The starting design is an antibody Fv modelled against the ribonuclease P protein component from Eubacteriales. All structures and binding effects described here are computed predictions, not laboratory measurements.

Target sequence: MPTYEKLKRNIDFTRVYRRGQHYSGRYLVLHAFKRREKERDALPRVGFAVAKKTRSSVERNRMKRLLREVFRLSELQLLPGNDIIVTARWQDQEPDQKTLGKELLYLLRKMELTKEA

Starting design: VH: EVQLVQSGAEVKKPGSSVKVSCKASGGTSKIYIISWVRQAPGQGLEWMGGIYVYFDVTNYAQKFQGRVTITADESTSTAYMELSSLRSEDTAVYYCARIPGLESKDHSWGQGTLVTVSS VL: NFMLTQPHSVSESPGKTVTISCTRSSGRISDYNVYWYQQRPGSAPTTVIYRDSNRPSGVPDRFSGSIDSSSNSASLTISGLKTEDEADYYCQSGNFLFIGLVFGGGTKLTVL

This is the structural model for those sequences.
């Protein structure tokens, strides 16, 4: 069984950006929005984004794939009822998987978005 | 199934340090958490801290912050717990364990390591 | 921080059913994972329930775990009790990632 769903619709991304909380790291920004009480037990939803639009579509897709892979390797148990956006923001040097994972875990802890596995 | 094998029992003097090893064998996956849990004689289980081995991310119980260091060597599949400034109340059996486990097969406990702190 | 409260001891006859409770003092128990460990005298603990109600391979189906949101508690139920089930049982839960794990005080099960 999946532990989270894909955040798909632009309106859902907008709601997270406008109404949610965020924390920034060197390479990543996390945004999170806690859904209403009646949806508190629903599967969390996760979206992946790239902060800089000056990159080609090929580069942007590559960065999203790296984020998804790091997220998959982290084997996280996200708290239900949350919409989460993971945004790549690195510029010159691309971090390796371990570095990205380390920052991801740090940001998720700061935002209290995961439970012990 | 994964087995966790710990280093042998130790007798230590107050003020010294102990370092316990925990070697995983039997097809350890790349991504796992090792927790360290102790049990004083006649007492319950007490979590000390843990490490997310692949990412080298550690966390410690507040009670042990500043005295405990948890590390791992991915190449040898071995985790370590070092407890410094030992006191007599640190006499306990120290366990490593793959807890909390994500899958049905990720629930191994080490055999335990008795650490006795006495003058 | 939070505490997990278990009864100090329970007892029951072979073949019967026993339930061991685990009550969380703060935070909703249903928001976090609950684990149950069995520890026989002189032995390391073993996991009998993970993530609320799942059994690891090799654990008999007479062991079951459940969550009761209204009482903010978890339960371990052992049916068809056998003498080898006599052990200490600990519940364990957590909070947010890397804040820490908490064990209950433990319950001594006696099979008479």
């Amino acid at each position: 069984m999946p532990t989270y769903e894909k955040l798909k619709r632009n309106i859902d991304f907008t709601r997270v950006y406008r109404r949610g909380q965020h924390y920034s790291g060197r390479y990543l920004v996390l945004h999170a929005f806690k859904r209403r009480e009646k949806e508190r037990d629903a599967l969390p939803r996760v979206g992946f984004a790239v902060a800089k639009k000056t990159r080609s579509s090929v580069e942007r897709n590559r960065m999203k794939r790296l984020l998804r892979e790091v997220f998959r390797l982290s084997e996280l148990q996200l708290l239900p009822g949350n919409d989460i956006i993971v945004t790549a923001r690195w510029q010159d040097q691309e971090p390796d998987q371990k570095t990205l994972g380390k920052e991801l875990l740090y940001l998720l802890r700061k935002m209290e978005l995961t439970k012990e596995a | 199934e994964v087995q966790l094998v710990q280093s042998g029992a130790e007798v230590k003097k107050p003020g010294s340090s102990v370092k316990v090893s925990c070697k995983a064998s039997g097809g350890t996956s790349k991504i796992y958490i090792i927790s360290w849990v102790r049990q004083a004689p006649g007492q319950g289980l007490e979590w000390m801290g843990g490490i997310y081995v692949y990412f080298d991310v550690t966390n410690y119980a507040q009670k042990f912050q500043g005295r405990v260091t948890i590390t791992a060597d991915e190449s040898t599949s071995t985790a370590y717990m070092e407890l410094s400034s030992l006191r007599s109340e640190d006499t306990a059996v120290y366990y490593c364990a793959r807890i909390p486990g994500l899958e049905s097969k990720d629930h191994s406990w080490g055999q335990g390591t008795l650490v006795t702190v006495s003058s | 921080n939070f505490m997990l409260t278990q009864p100090h001891s329970v007892s029951e006859s072979p073949g019967k059913t026993v339930t061991i409770s685990c009550t969380r003092s703060s935070g909703r128990i249903s928001d976090y994972n609950v684990y149950w460990y069995q520890q026989r005298p002189g032995s390391a603990p073993t996991t009998v329930i993970y993530r609320d109600s799942n059994r690891p391979s090799g654990v008999p189906d007479r062991f079951s775990g459940s969550i009761d949101s209204s009482s903010n508690s978890a339960s371990l139920t052992i049916s068809g009790l056998k003498t080898e089930d006599e052990a200490d049982y600990y519940c364990q839960s957590g909070n947010f990632l890397f804040i820490g794990l908490v064990f209950g005080g433990g319950t001594k099960l006696t099979v008479l």

Numbering is sequential along each chain. Heavy CDR-H2 lies against the target's helices around S74, K98 and L105, while the light chain meets the target's tail, from E112 to A117.

Does light F98Q enhance predicted binding to the target? In CDR-L3, F98 hydrogen-bonds through its backbone to target E116.

Result: Yes, predicted binding improves, and this design becomes the running best. Q98 rests against target R109 and E112, light D52 gains a salt bridge to target K115, and light N95 bonds to target T114, though some other CDR-L3 packing is lost. Glutamine probably suits this charged patch better than an aromatic ring.

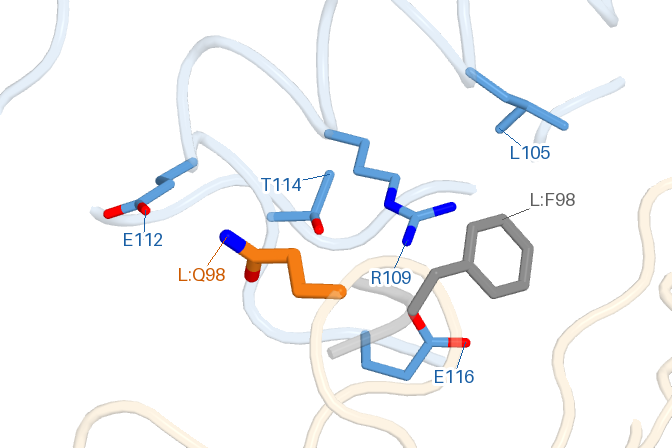
Light F98Q near target L105, R109, E112, T114 and E116, with the old side chain gray, the new one orange and target residues blue. Here and below, any dashes link polar atoms that lie close in one sampled model; the text goes by what most predictions agree on, which may be fewer bonds.

How does light N33D stack up against the running best? In CDR-L1, N33 hydrogen-bonds to target Q77 and the backbone of K115 and E116.

Result: Far behind it in predicted binding. The variant has no reliable placement on the target. Aspartate cannot donate hydrogen bonds as asparagine's amide does, which may explain the loss.

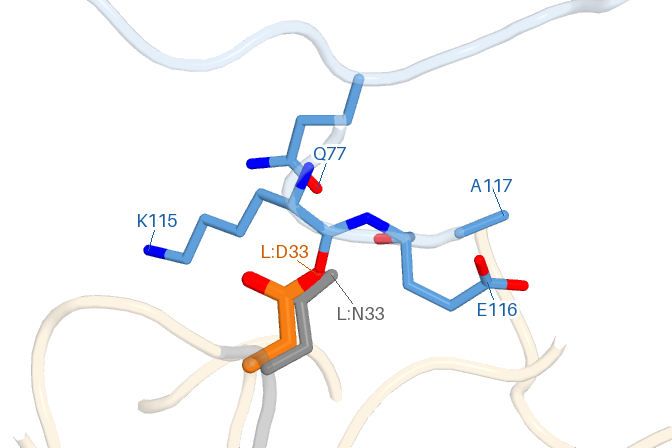
Light N33D laid onto the earlier pose, with target Q77, K115, E116 and A117.

Is heavy L102I/light S30E harmful or helpful to the complex? Heavy L102, in CDR-H3, lies against target E75 and Q77, and the backbone of light S30, in CDR-L1, bonds to target K115.

Result: Neither; the pair is predicted to be roughly neutral and is not kept. Those contacts survive, plausibly because isoleucine resembles leucine and the light-chain bond needs only backbone. Heavy I102 also reaches target T3, while light Y35 and F96 each lose a tail contact.

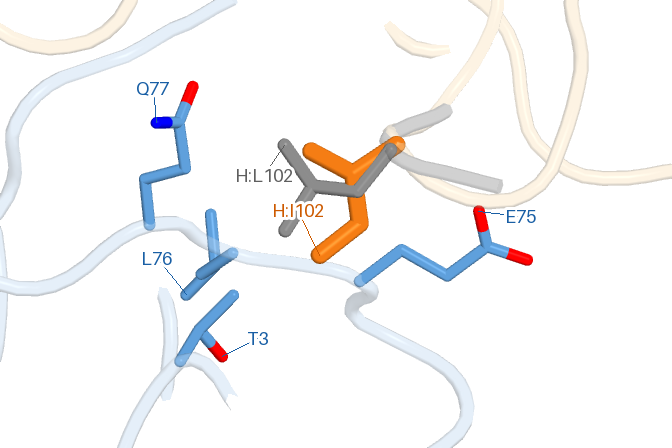
Heavy L102I with target T3, E75, L76 and Q77.

Is heavy F55P tolerated without loss of predicted affinity? In CDR-H2, F55 nestles among target L73, S74, K98, G101 and L105.

Result: No, predicted affinity falls sharply. P55 makes no lasting contact, and the antibody sits differently. Proline probably cannot fill the ring's space and may distort the loop.

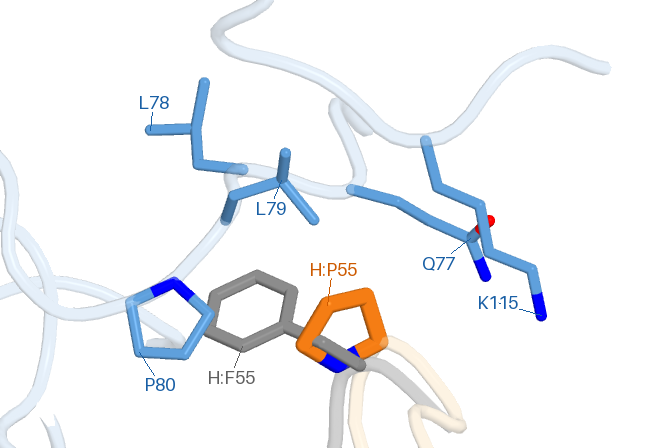
Heavy F55P, with the old binder laid onto the new pose, near target Q77, L78, L79, P80 and K115.

What effect does light L97E have on modelled affinity? In CDR-L3, L97 touches target L105 and E116, and its backbone bonds to target R109 and E116.

Result: Modelled affinity decreases. E97 forms a salt bridge with target R109 but gives up target L105, and light N95 loses its bonds to target T114. The charge pair apparently does not repay the lost packing and hydrogen bonds.

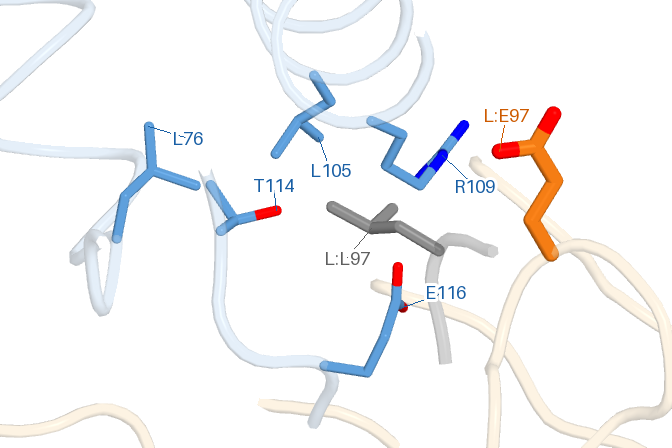
Light L97E with target L76, L105, R109, T114 and E116.

Does light N33D/F96R enhance predicted binding? N33 bonds to target Q77, K115 and E116, while F96, in CDR-L3, leans on target E116 and bonds to it through its own backbone.

Result: No, it greatly reduces predicted binding, and no dependable pose emerges. N33D does the same alone, so the effect of F96R remains unknown.

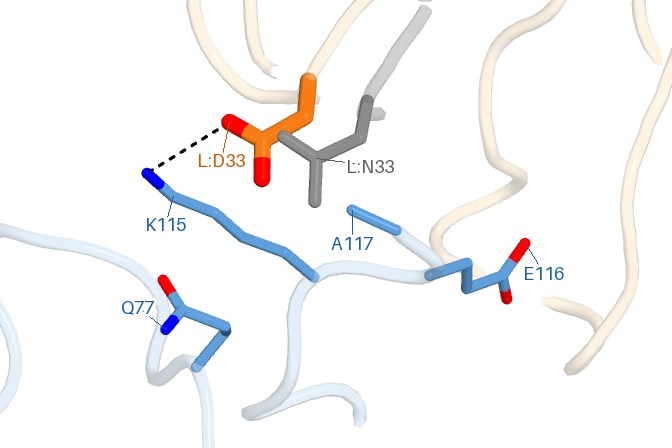
Light N33D with target Q77, K115, E116 and A117.

How does light S30D compare with the running best? S30 holds target K115 through a backbone hydrogen bond.

Result: Roughly level in computed binding, and the swap is not kept. The bond persists, although light N33 and Y35 each lose one to the tail's backbone. As with glutamate here, the side chain seems to matter little.

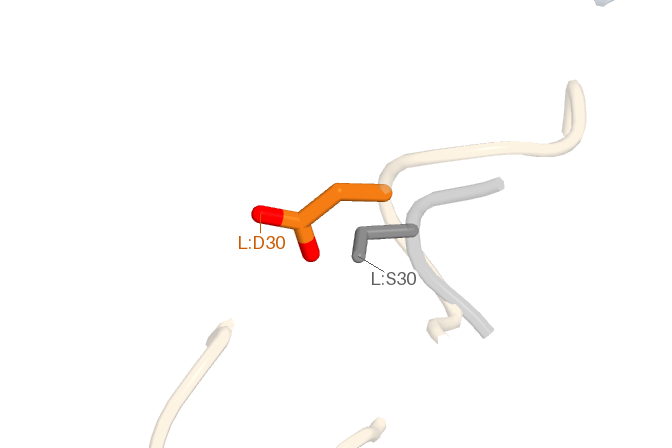
Light S30D, with no target residue close enough to draw.

Is heavy I31T/Y52F harmful or helpful to the complex? I31, in CDR-H1, touches target L73 and E75. Y52, in CDR-H2, bonds to the backbone of target S74 and rests on L105.

Result: Helpful in the prediction, and both swaps join the running best. T31 stays against target L73 and hydrogen-bonds to E75, a plausible gain from placing a hydroxyl beside an acid. F52 gives up tyrosine's hydrogen bond but lies against target S74 and L105. Neither swap can be credited alone.

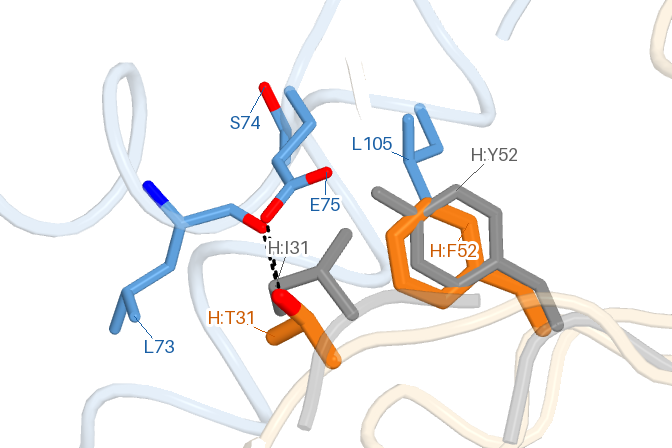
Heavy I31T/Y52F with target L73, S74, E75 and L105.

Is light L97D tolerated without loss of computed affinity? L97 now touches target L105 and A117, with a backbone bond to target R109.

Result: No, much of the computed affinity is lost. D97 contacts only target R109, without a salt bridge, and light N33 and N95 lose bonds to the tail. Both acids fare poorly here, suggesting a need for a nonpolar side chain.

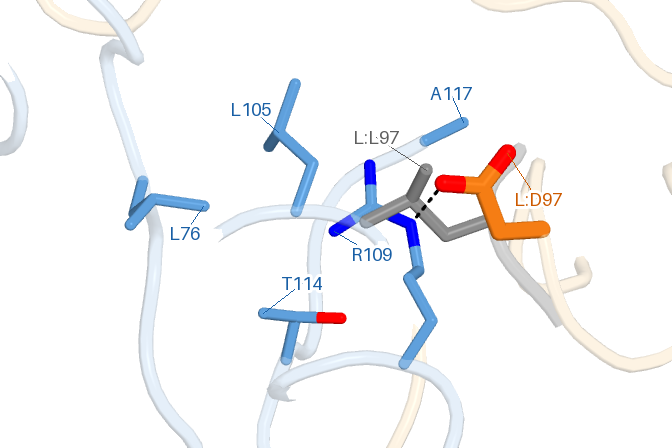
Light L97D with target L76, L105, R109, T114 and A117.

What does heavy T31E do to predicted affinity? T31 sits against target L73 and bonds to E75.

Result: Predicted affinity drops steeply, and the antibody cannot be placed with confidence. Repulsion between the longer, acidic side chain and target E75 is a likely cause.

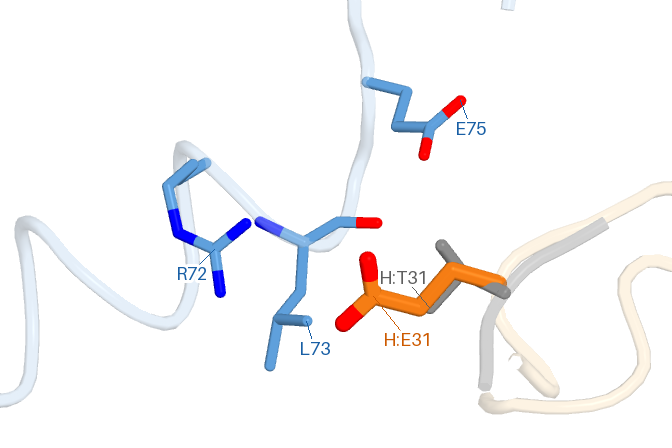
Heavy T31E laid onto the earlier pose, with target R72, L73 and E75.

Does heavy F55R enhance modelled binding? F55 still lies among target L73, S74, K98, G101 and L105.

Result: No, modelled binding is much weaker. The antibody takes a different pose, with R55 touching target Q97 and forming a salt bridge to target E69. A flexible, charged side chain probably cannot reproduce the ring's fit between the helices.

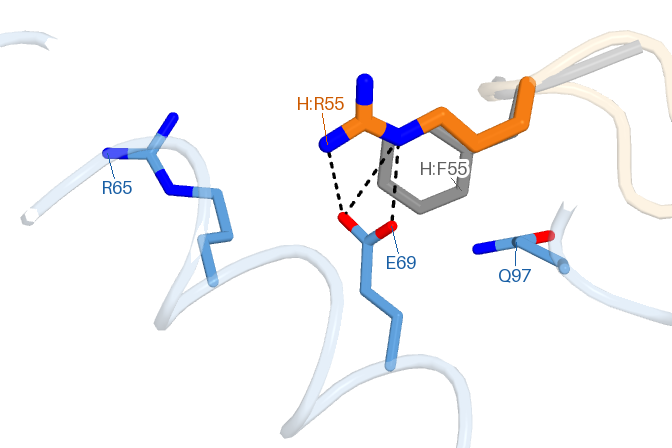
Heavy F55R, with the old binder laid onto the new pose, near target R65, E69 and Q97.

How does heavy E103R stack up against the running best? E103, in CDR-H3, has no consistent contact with the target.

Result: Ahead of it in predicted binding, so this design takes its place. R103 only grazes target E75, which hardly explains the gain, though reversing the charge may ease repulsion. Elsewhere, heavy V57 reaches target Y106, light Y32 meets target K115, and light F96 forms a backbone bond with target A117.

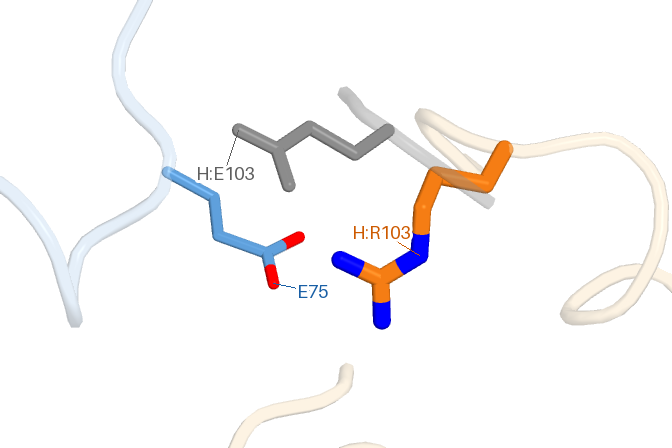
Heavy E103R, with the old binder laid onto the new pose, near target E75.

Is light I99S harmful or helpful to the complex? I99, in CDR-L3, makes no lasting contact with the target.

Result: Neither; computed binding is about the same, and the swap is not kept. S99 also stays clear of the target, which probably explains the tolerance, although a few contacts change elsewhere.

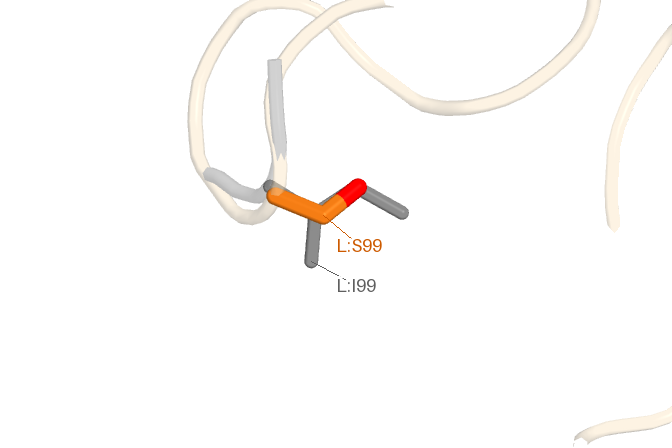
Light I99S, with no target residue near enough to show.

Is heavy F55L/light Y35R tolerated without loss of predicted affinity? Heavy F55 touches target L73, S74, K98, G101 and L105. Light Y35, in CDR-L1, rests on target E116 and hydrogen-bonds to it.

Result: No, predicted affinity is far lower, and the pose shifts. Heavy L55 keeps only target K98 and G101, while light R35 forms a salt bridge with target E116. Leucine may be too small to span the helices, but either swap could be responsible.

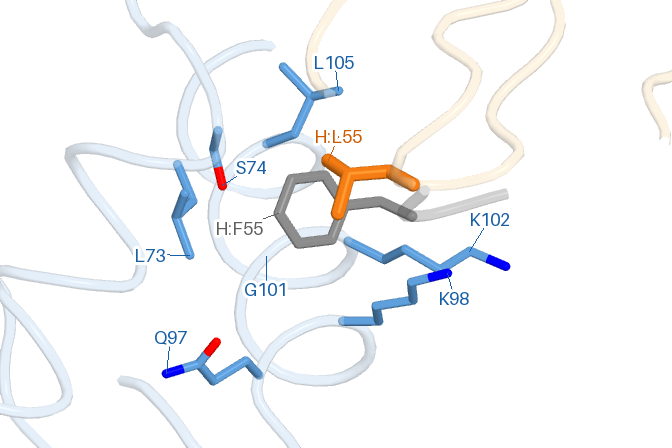
Heavy F55L with target L73, S74, Q97, K98, G101, K102 and L105.

What effect does light R28S/G94E have on modelled affinity? R28, in CDR-L1, lies against the similarly charged target R40, and G94, in CDR-L3, just brushes target K115.

Result: Modelled affinity decreases greatly. Neither new residue holds a target contact, the antibody shifts, and heavy D56 loses its salt bridge to target K102. Replacing glycine may strain CDR-L3, but the two swaps' effects cannot be separated.

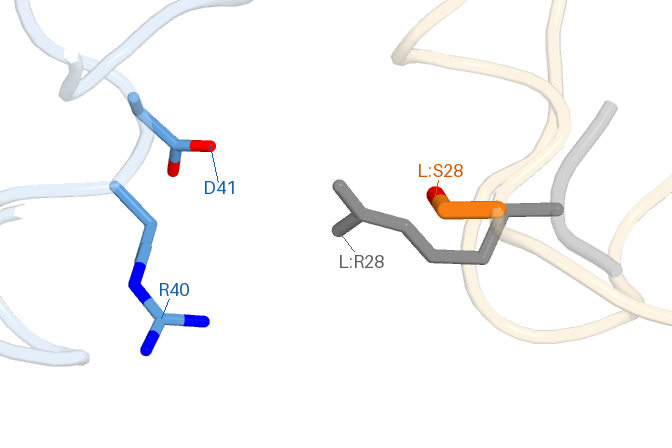
Light R28S with target R40 and D41.

The best design overall carries light F98Q and heavy I31T/Y52F/E103R. It is predicted to bind far better than the start, with a confidently modelled interface.

Final design: VH: EVQLVQSGAEVKKPGSSVKVSCKASGGTSKTYIISWVRQAPGQGLEWMGGIFVYFDVTNYAQKFQGRVTITADESTSTAYMELSSLRSEDTAVYYCARIPGLRSKDHSWGQGTLVTVSS VL: NFMLTQPHSVSESPGKTVTISCTRSSGRISDYNVYWYQQRPGSAPTTVIYRDSNRPSGVPDRFSGSIDSSSNSASLTISGLKTEDEADYYCQSGNFLQIGLVFGGGTKLTVL

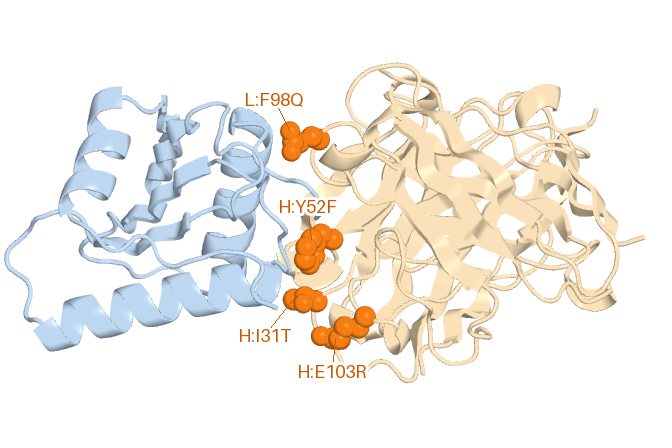
The whole final complex, with the target pale blue, the binder pale orange and side chains that differ from the start as orange spheres.

What does this target want from a binder? On its helices, the predictions favor nonpolar packing around target L105: an aromatic ring at heavy 55, supported by heavy F52 and V57, and leucine at light 97. Near target E75, they favor arginine over glutamate at heavy 103, and threonine at heavy 31, whose benefit is seen only together with heavy F52. Along the tail, they favor neutral hydrogen-bonding side chains, notably light N33 and Q98, with light Y35 and N95 adding bonds. Light 30 and 99 appear tolerant. The predictions disfavor acids at heavy 31, light 33 and light 97, and every design that replaces heavy F55, even when a new salt bridge forms.